User: What chemical problem does this site on reactive intermediate/imine deaminase, from Betaproteobacteria, pose for an antibody Fv?

Target: MISASGAPSGRGPYPQAVRVGSFIFLSGQGPLDPATDEPISGSFAQQVRQTFHNVEAILAAAGLGLEHIVKITVYLSDLARIPEFNELYKAHMPQPWPARTLVQAGLRQIDVEMDVIAVDPGQALSGDSKQ

Starting Fv: VH: EVQLVQSGPELKKPGASVKVSCKASGYSFSGHYMNWVRQAPGQGLEWMGWILESVNKETYADDFKGRFVFSLDTSVSTAYLQISSLKAEDTAVYYCEREHYPDNWGQGTLVTVSS VL: DIQVTQSPSSLSASVGDRVTITCITSTDDKNSVNWYQQKPGKVPKLLISGSTKLQPGVPSRFSGSGSGTDFTLTISSLQPEDVATYYCLQEHATLTTFGQGTKVEIK

The predicted pose of the binder on its target:
């Protein structure tokens, strides 16, 4: 289990992230205030930035950064915001960009959530070792 | 406690350069935007742009593209604003501001440009 | 391209009056605005985030409302310590814009 003090501790029966071999699986991250675990009350842009901050804090607790993300699933409350989201996404995500899925979801108090899978390059997957 | 402490006032001549510092304490210098805001005497607040601490990427408002450069030194938790080729209209208070919860402003740095 | 227009640019009211300041944004994409207070000689202070969320330590006489492109800051009963310039701020994508400010004075 991975625990980051700079990210929301969560409100439910789930950790911030789980490491399995070289993979790190984050629980879905929303724009929660790390200090209060409450959704921030802000613009869509603020929510996206807070969500990236929360993801980055959890990755940092595993010794990783945004560049180690290999798959990201993005949930938006309103698909009309895709152009705005893509501008914010490009501002945060280093290249090369990971695989991405983006879908609409019924989100109650938030407008964005991100589900992240990362890989620790210091722990190679089995099957790469002998070629 | 989060604090932003800016460098002291500057008096400069037209054509010179200035570098304003903004030293942060009480938080990890990563994942946050550091904003720069200008306020000319008797005037309103102007957003100049931000720098994203974790990836050293900057965005500038249109009026501040060119002579205004943001930078970071993470080893001393300090953000910088450099203004080159100073003009009289650059006379203002310059604030650094850490985005969101709680919002945190530096005390402001007065830069005066006069001949 | 983002523009934020506040009205009025200044106002003068009596202690106890209800004061309303409006903020109109050029983008109709349901972005929230923030409201800041700057007292004379002081740094700005965030009062309201997300158009409606009152910040800790801010008196309950302050409230915010609105959505889309029209937003309002209300002071339900103006007090002497509320003399300040008030700014709305809109964020859209990577851009941020302050309104021009509204100076509030006591008659």
């Amino acid at each position: 289990m991975i625990s980051a003090s700079g990210a929301p501790s969560g409100r439910g029966p789930y950790p911030q992230a789980v490491r399995v071999g070289s993979f790190i699986f984050l629980s879905g991250q929303g724009p929660l205030d790390p200090a209060t675990d409450e959704p921030i009350s802000g613009s869509f842009a603020q929510q996206v930035r807070q969500t990236f901050h929360n993801v980055e804090a959890i990755l940092a607790a595993a010794g990783l950064g945004l560049e180690h993300i290999v798959k990201i699933t993005v949930y938006l409350s309103d698909l009309a915001r895709i152009p705005e989201f893509n501008e914010l996404y490009k501002a945060h995500m280093p290249q090369p960009w990971p695989a991405r899925t983006l879908v609409q979801a019924g989100l109650r108090q938030i407008d964005v959530e991100m589900d992240v899978i990362a890989v620790d390059p210091g722990q190679a997957l089995s099957g790469d070792s002998k070629q | 406690e989060v604090q932003l402490v800016q460098s002291g006032p500057e008096l400069k001549k037209p054509g010179a350069s200035v570098k304003v510092s903004c030293k942060a304490s009480g938080y990890s210098f990563s994942g946050h935007y550091m904003n720069w805001v200008r306020q000319a005497p008797g005037q309103g607040l102007e957003w100049m742009g931000w720098i994203l601490e974790s990836v050293n990427k900057e965005t500038y408002a249109d009026d501040f593209k060119g002579r205004f450069v943001f930078s970071l030194d993470t080893s001393v938790s300090t953000a910088y604003l450099q203004i080159s080729s100073l003009k009289a209209e650059d006379t203002a208070v310059y604030y650094c501001e850490r985005e969101h919860y709680p919002d945190n402003w530096g005390q402001g740095t007065l830069v005066t440009v006069s001949s | 391209d983002i523009q934020v227009t506040q009205s009025p640019s200044s106002l003068s009211a009596s202690v106890g009056d209800r004061v309303t300041i409006t903020c109109i944004t050029s983008t109709d994409d349901k972005n929230s605005v923030n409201w800041y207070q700057q007292k004379p000689g002081k740094v700005p202070k965030l009062l309201i985030s997300g158009s409606t969320k009152l910040q800790p330590g801010v008196p309950s006489r302050f409230s915010g409302s609105g959505s889309g492109t029209d937003f309002t800051l209300t002071i339900s009963s103006l007090q002497p310590e509320d003399v300040a310039t008030y700014y709305c701020l809109q964020e859209h994508a990577t851009l941020t814009t302050f309104g021009q400010g509204t100076k509030v004075e006591i008659k």

Reply: The surface is largely helical and mixes charges: basic R49 and R81, and acidic E56, E84 and E87, lie among histidines and nonpolar L66, L88 and A91. A binder must complement both signs while covering the nonpolar patches. All structures and outcomes here are computed, and no measurement confirms them. Numbering is sequential along each chain.

User: What does heavy-chain S54->R do in the first trial?

Reply: Predicted binding is essentially unchanged. In CDR-H2, the serine's hydrogen bond to target E56 becomes a salt bridge, but heavy-chain K57 loses its hydrogen bond to the target's K90 backbone. Gain and loss may cancel. The starting design remains the incumbent, the best so far.

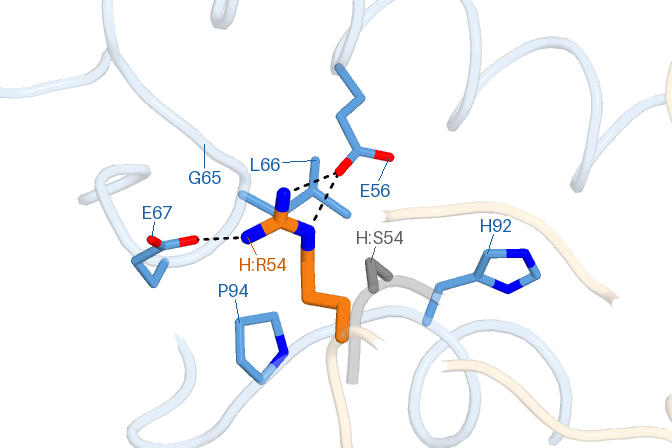
Heavy-chain S54->R near target E56, L66 and H92, with the old side chain gray, the new one orange and target residues blue. Throughout, dashed lines are the polar contacts of just the one model drawn; the text counts only contacts that most of the models share.

User: And heavy-chain K57->Y with light-chain S49->N and T94->W?

Reply: Predicted binding is greatly reduced. Originally, K57 bonds to the target's K90 backbone, framework S49 grazes target S41, and T94 rests on target L88. The variant cannot be placed reliably, so its contacts offer no explanation.

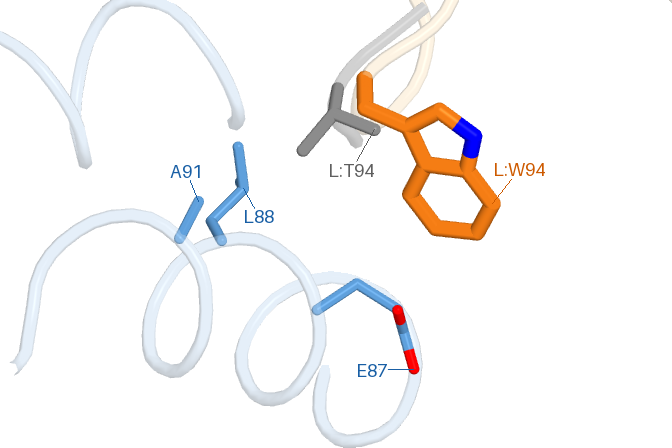
Light-chain T94->W with target E87, L88 and A91.

User: What about heavy-chain G31->F and V55->I with light-chain G50->S?

Reply: They reduce predicted binding. F31 lies against target H53 and E56, and I55 against H92, where the old residues hardly reach. S50 trades a backbone bond with target S41 for bonds to the G42 and S43 backbone. But the pose shifts, and heavy-chain H32, L52 and K57 lose contacts, which may outweigh the gains.

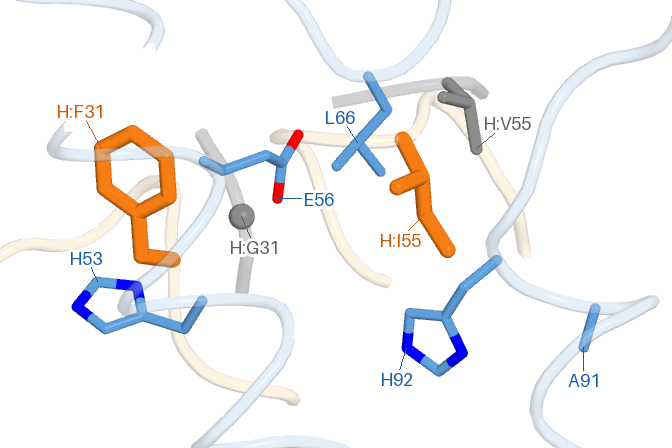
Heavy-chain G31->F and V55->I with target H53, E56, A91 and H92.

User: How do heavy-chain G31->A and Y101->D fare with light-chain N31->F?

Reply: Predicted binding is reduced. In the incumbent, G31 only brushes target H53 and E56, and the other two make no lasting contact. With the variant's pose uncertain, the cause stays unclear.

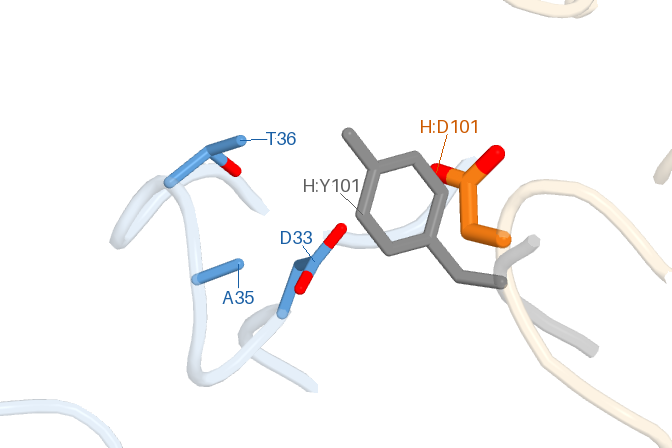
Heavy-chain Y101->D, laid onto the incumbent's pose, with target D33, A35 and T36.

User: What comes of heavy-chain G31->R and E99->D with light-chain A93->G?

Reply: Predicted binding improves, and this becomes the incumbent. Unlike glycine, R31 in CDR-H1 forms a salt bridge with target E56, touches L66 and bonds to the H92 backbone. The shorter D99 in CDR-H3 keeps the salt bridge to target R49 and adds a backbone hydrogen bond. G93 in CDR-L3 retains its backbone bond to target E84 but gives up alanine's packing. Arginine's reach and charge plausibly help, though no change is tested alone.

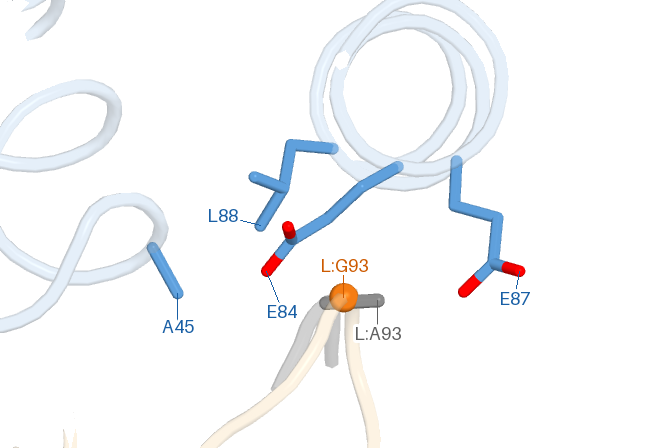
Light-chain A93->G with target E84, E87 and L88.

User: And light-chain S49->T, T52->I and G93->A?

Reply: These leave predicted binding about unchanged, so the incumbent stays. T49, like serine, hydrogen-bonds to target S41, and position 52 has no steady contact either way. A93 keeps the E84 bond and regains contact with target E87, without evident benefit.

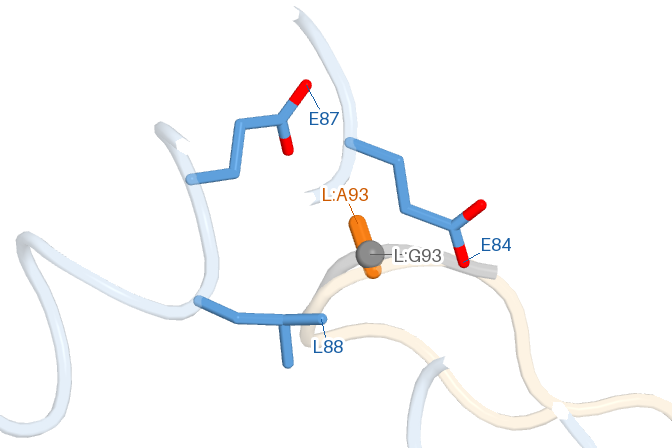
Light-chain G93->A with target E84, E87 and L88.

User: What does heavy-chain L52->Y do alone?

Reply: Predicted binding is effectively unchanged, and leucine stays. It only skims target A91, whereas tyrosine covers H92 and hydrogen-bonds to E56. However, heavy-chain D99 loses its salt bridge to target R49, perhaps offsetting that gain.

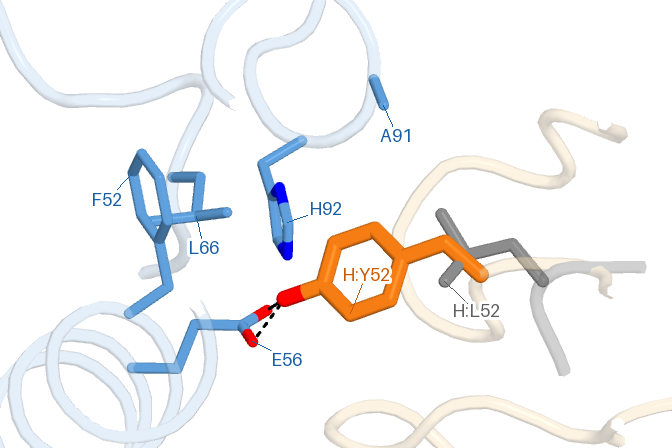
Heavy-chain L52->Y with target E56, A91 and H92.

User: What about heavy-chain R31->A and K57->P with light-chain G93->P?

Reply: Predicted binding is sharply reduced. No dependable pose emerges, but alanine cannot keep R31's salt bridge to target E56. Proline constrains loops and cannot donate hydrogen bonds, which could disrupt K57's link to target K90 and G93's to E84.

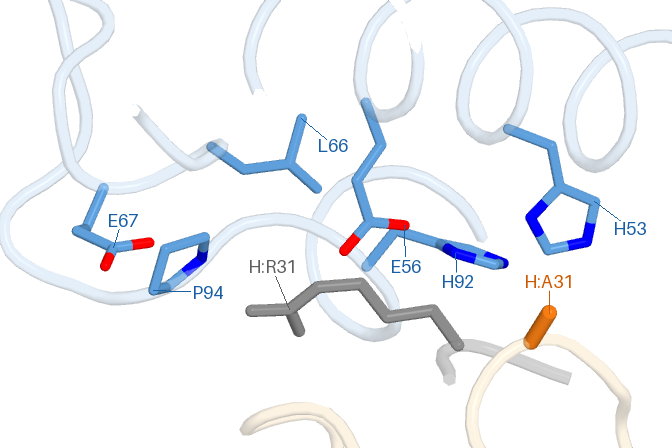
Heavy-chain R31->A, laid onto the incumbent's pose, with target H53, E56, L66 and H92.

User: And heavy-chain Y33->K and Y101->F with light-chain G93->D?

Reply: The result is a large reduction in predicted binding. The incumbent's Y33 lies against target R49, Y101 against I40, and G93 bonds to E84. Lysine near R49 and aspartate near E84 could each meet repulsion, but without a trustworthy pose that is inference.

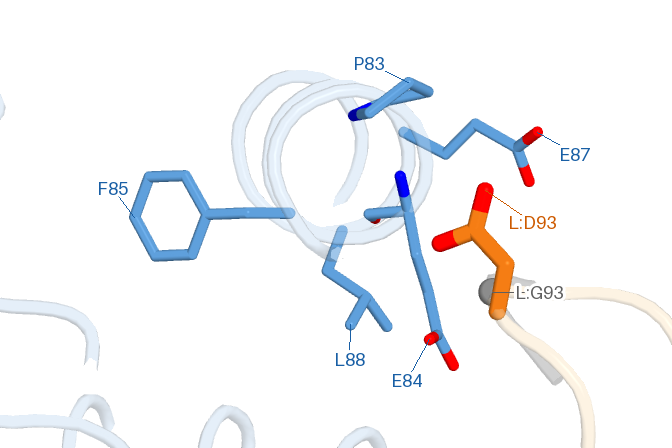
Light-chain G93->D, laid onto the incumbent's pose, with target E84, E87 and L88.

User: How about heavy-chain H32->G with light-chain N34->R and T52->L?

Reply: Predicted binding is roughly unchanged, and the incumbent holds. G32 loses contact with target H53. R34 brings positive charge near target R49, where asparagine merely grazes Q46, and position 52 still lacks a steady partner. New contacts from heavy-chain L52, S54 and H100, the last with H53, may compensate.

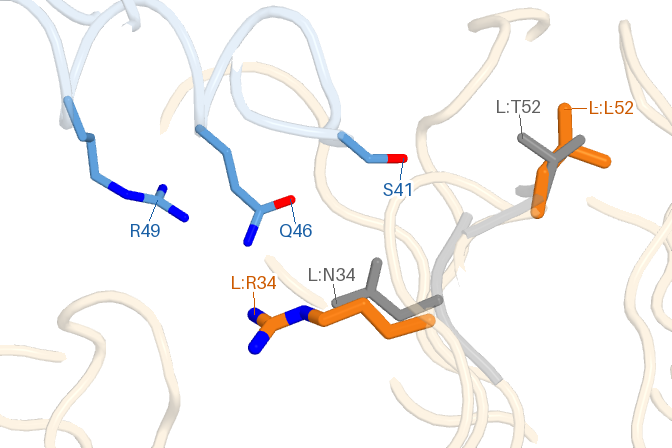
Light-chain N34->R and T52->L with target S41, Q46 and R49.

User: What does heavy-chain S54->R do on this incumbent?

Reply: It improves predicted binding and is carried forward. S54 has no steady contact here, while arginine forms a salt bridge with target E56, lies along L66 and hydrogen-bonds to H92. In the first trial it replaces an existing hydrogen bond; here it fills a vacancy, which may explain the different outcome.

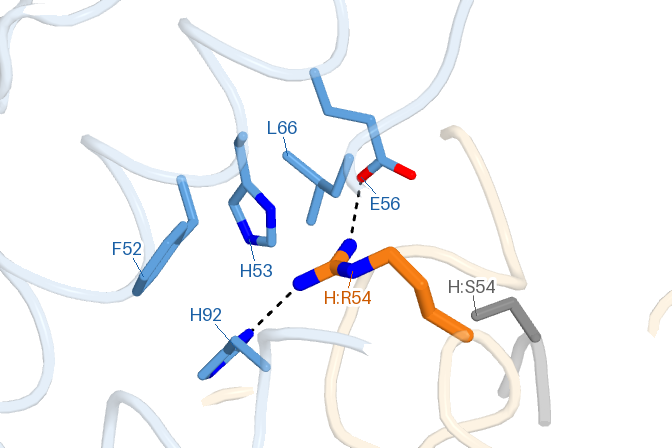
Heavy-chain S54->R with target E56, L66 and H92.

User: And heavy-chain H32->Y and V55->T with light-chain K53->S?

Reply: Predicted binding is improved, making this the incumbent. Y32 stays against target H53 without histidine's hydrogen bond, and S53 largely gives up lysine's contact with target S41. T55 keeps valine's packing with target A91 and H92, trades P94 for M93 and bonds to the A91 backbone. A hydroxyl suits this helix end, where carbonyls are often free, but the three changes share the credit. Heavy-chain Y33 also gains a bond to target H92.

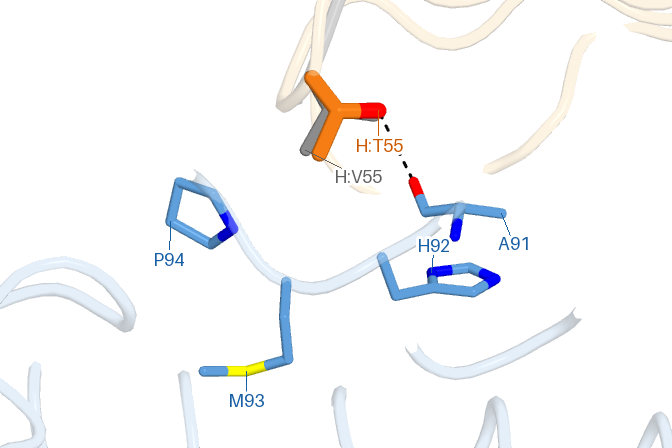
Heavy-chain V55->T with target A91, H92, M93 and P94.

User: What follows from heavy-chain L52->S and R54->K with light-chain E91->L?

Reply: Predicted binding is heavily reduced. S52 loses leucine's contact with target H92, and K54 leaves E56 and L66 to pair with E67. L91 touches target Q46 but cannot keep glutamate's salt bridge to R49. Heavy-chain T55 also loses its hold on target A91 and H92. New CDR-L3 hydrogen bonds apparently cannot make up for this.

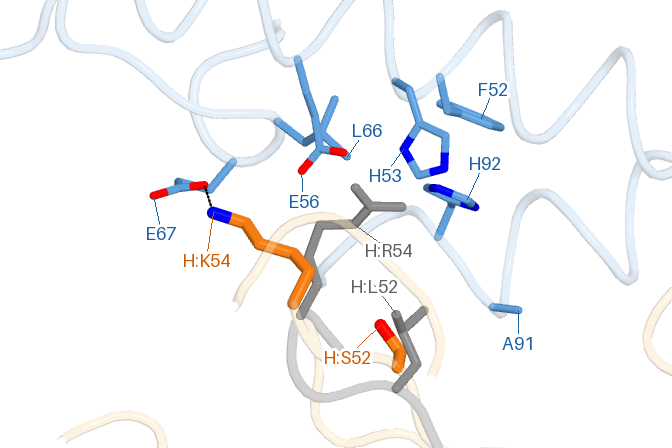
Heavy-chain R54->K and L52->S with target E56, L66, E67 and H92.

User: What about light-chain T94->I alone?

Reply: That reduces predicted binding. Both residues sit against target E87 and L88, so local contacts do not explain it. Heavy-chain R31 loses its salt bridge to target E56 and T55 its contact with A91, suggesting an indirect effect across the interface.

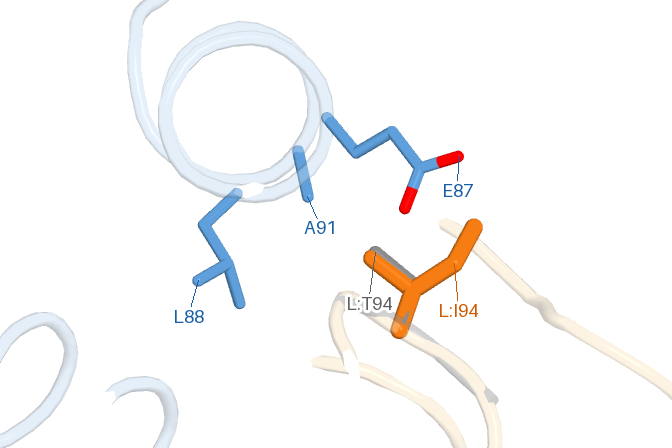
Light-chain T94->I with target E87, L88 and A91.

User: And heavy-chain T55->I with light-chain K30->R and G50->Q?

Reply: Predicted binding is reduced by a wide margin. I55 lacks the hydroxyl for target A91 and touches only H92. Where the old residues make glancing contact, R30 pairs with target D78 and Q50 engages G42 and S43. Yet heavy-chain W50 and L52 lose contact with target A91 and H92, and light-chain D29 loses its salt bridge to R81. Those losses probably dominate.

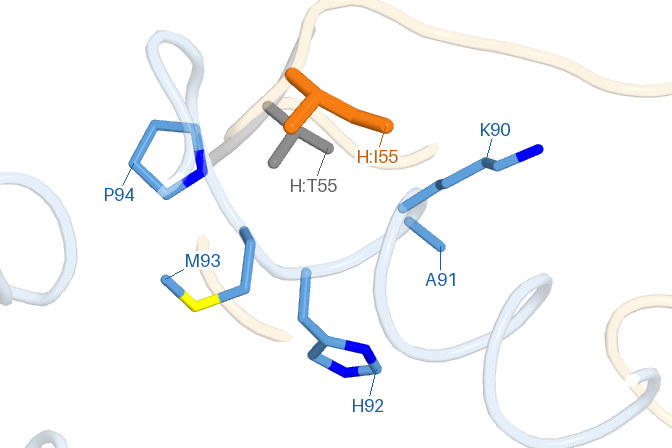
Heavy-chain T55->I with target A91, H92 and M93.

User: Which design is best overall?

Reply: The incumbent from the twelfth trial, carrying heavy-chain G31->R, H32->Y, S54->R, V55->T and E99->D with light-chain K53->S and A93->G. Its predicted binding is greatly improved over the start, with moderate confidence in the modelled interface.

Final Fv: VH: EVQLVQSGPELKKPGASVKVSCKASGYSFSRYYMNWVRQAPGQGLEWMGWILERTNKETYADDFKGRFVFSLDTSVSTAYLQISSLKAEDTAVYYCERDHYPDNWGQGTLVTVSS VL: DIQVTQSPSSLSASVGDRVTITCITSTDDKNSVNWYQQKPGKVPKLLISGSTSLQPGVPSRFSGSGSGTDFTLTISSLQPEDVATYYCLQEHGTLTTFGQGTKVEIK

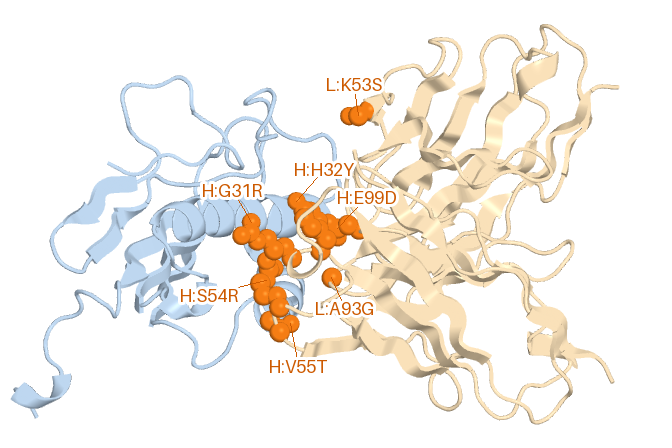
The final complex, with the target pale blue, the binder pale orange and side chains that differ from the start as orange spheres.

User: So what does this target want from a binder?

Reply: The predictions favor arginines at heavy-chain 31 and 54 facing target E56 and L66, with R54 the only gain shown in isolation. They favor acids at heavy-chain 99 and light-chain 91 for target R49, and at light-chain 29 for R81. Heavy-chain tyrosines 32, 33 and 101 cover target H53, R49 and I40, while W50, L52 and the hydroxyl-bearing T55 hold A91 and H92. Near target E84, E87 and L88, they favor glycine or alanine at light-chain 93 and threonine at 94.

They disfavor isoleucine at light-chain 94. Less certainly, since these changes come in groups, they disfavor prolines at contacting loop positions, isoleucine at heavy-chain 55, giving up the E56 and R49 salt bridges together, and new contacts that displace established ones.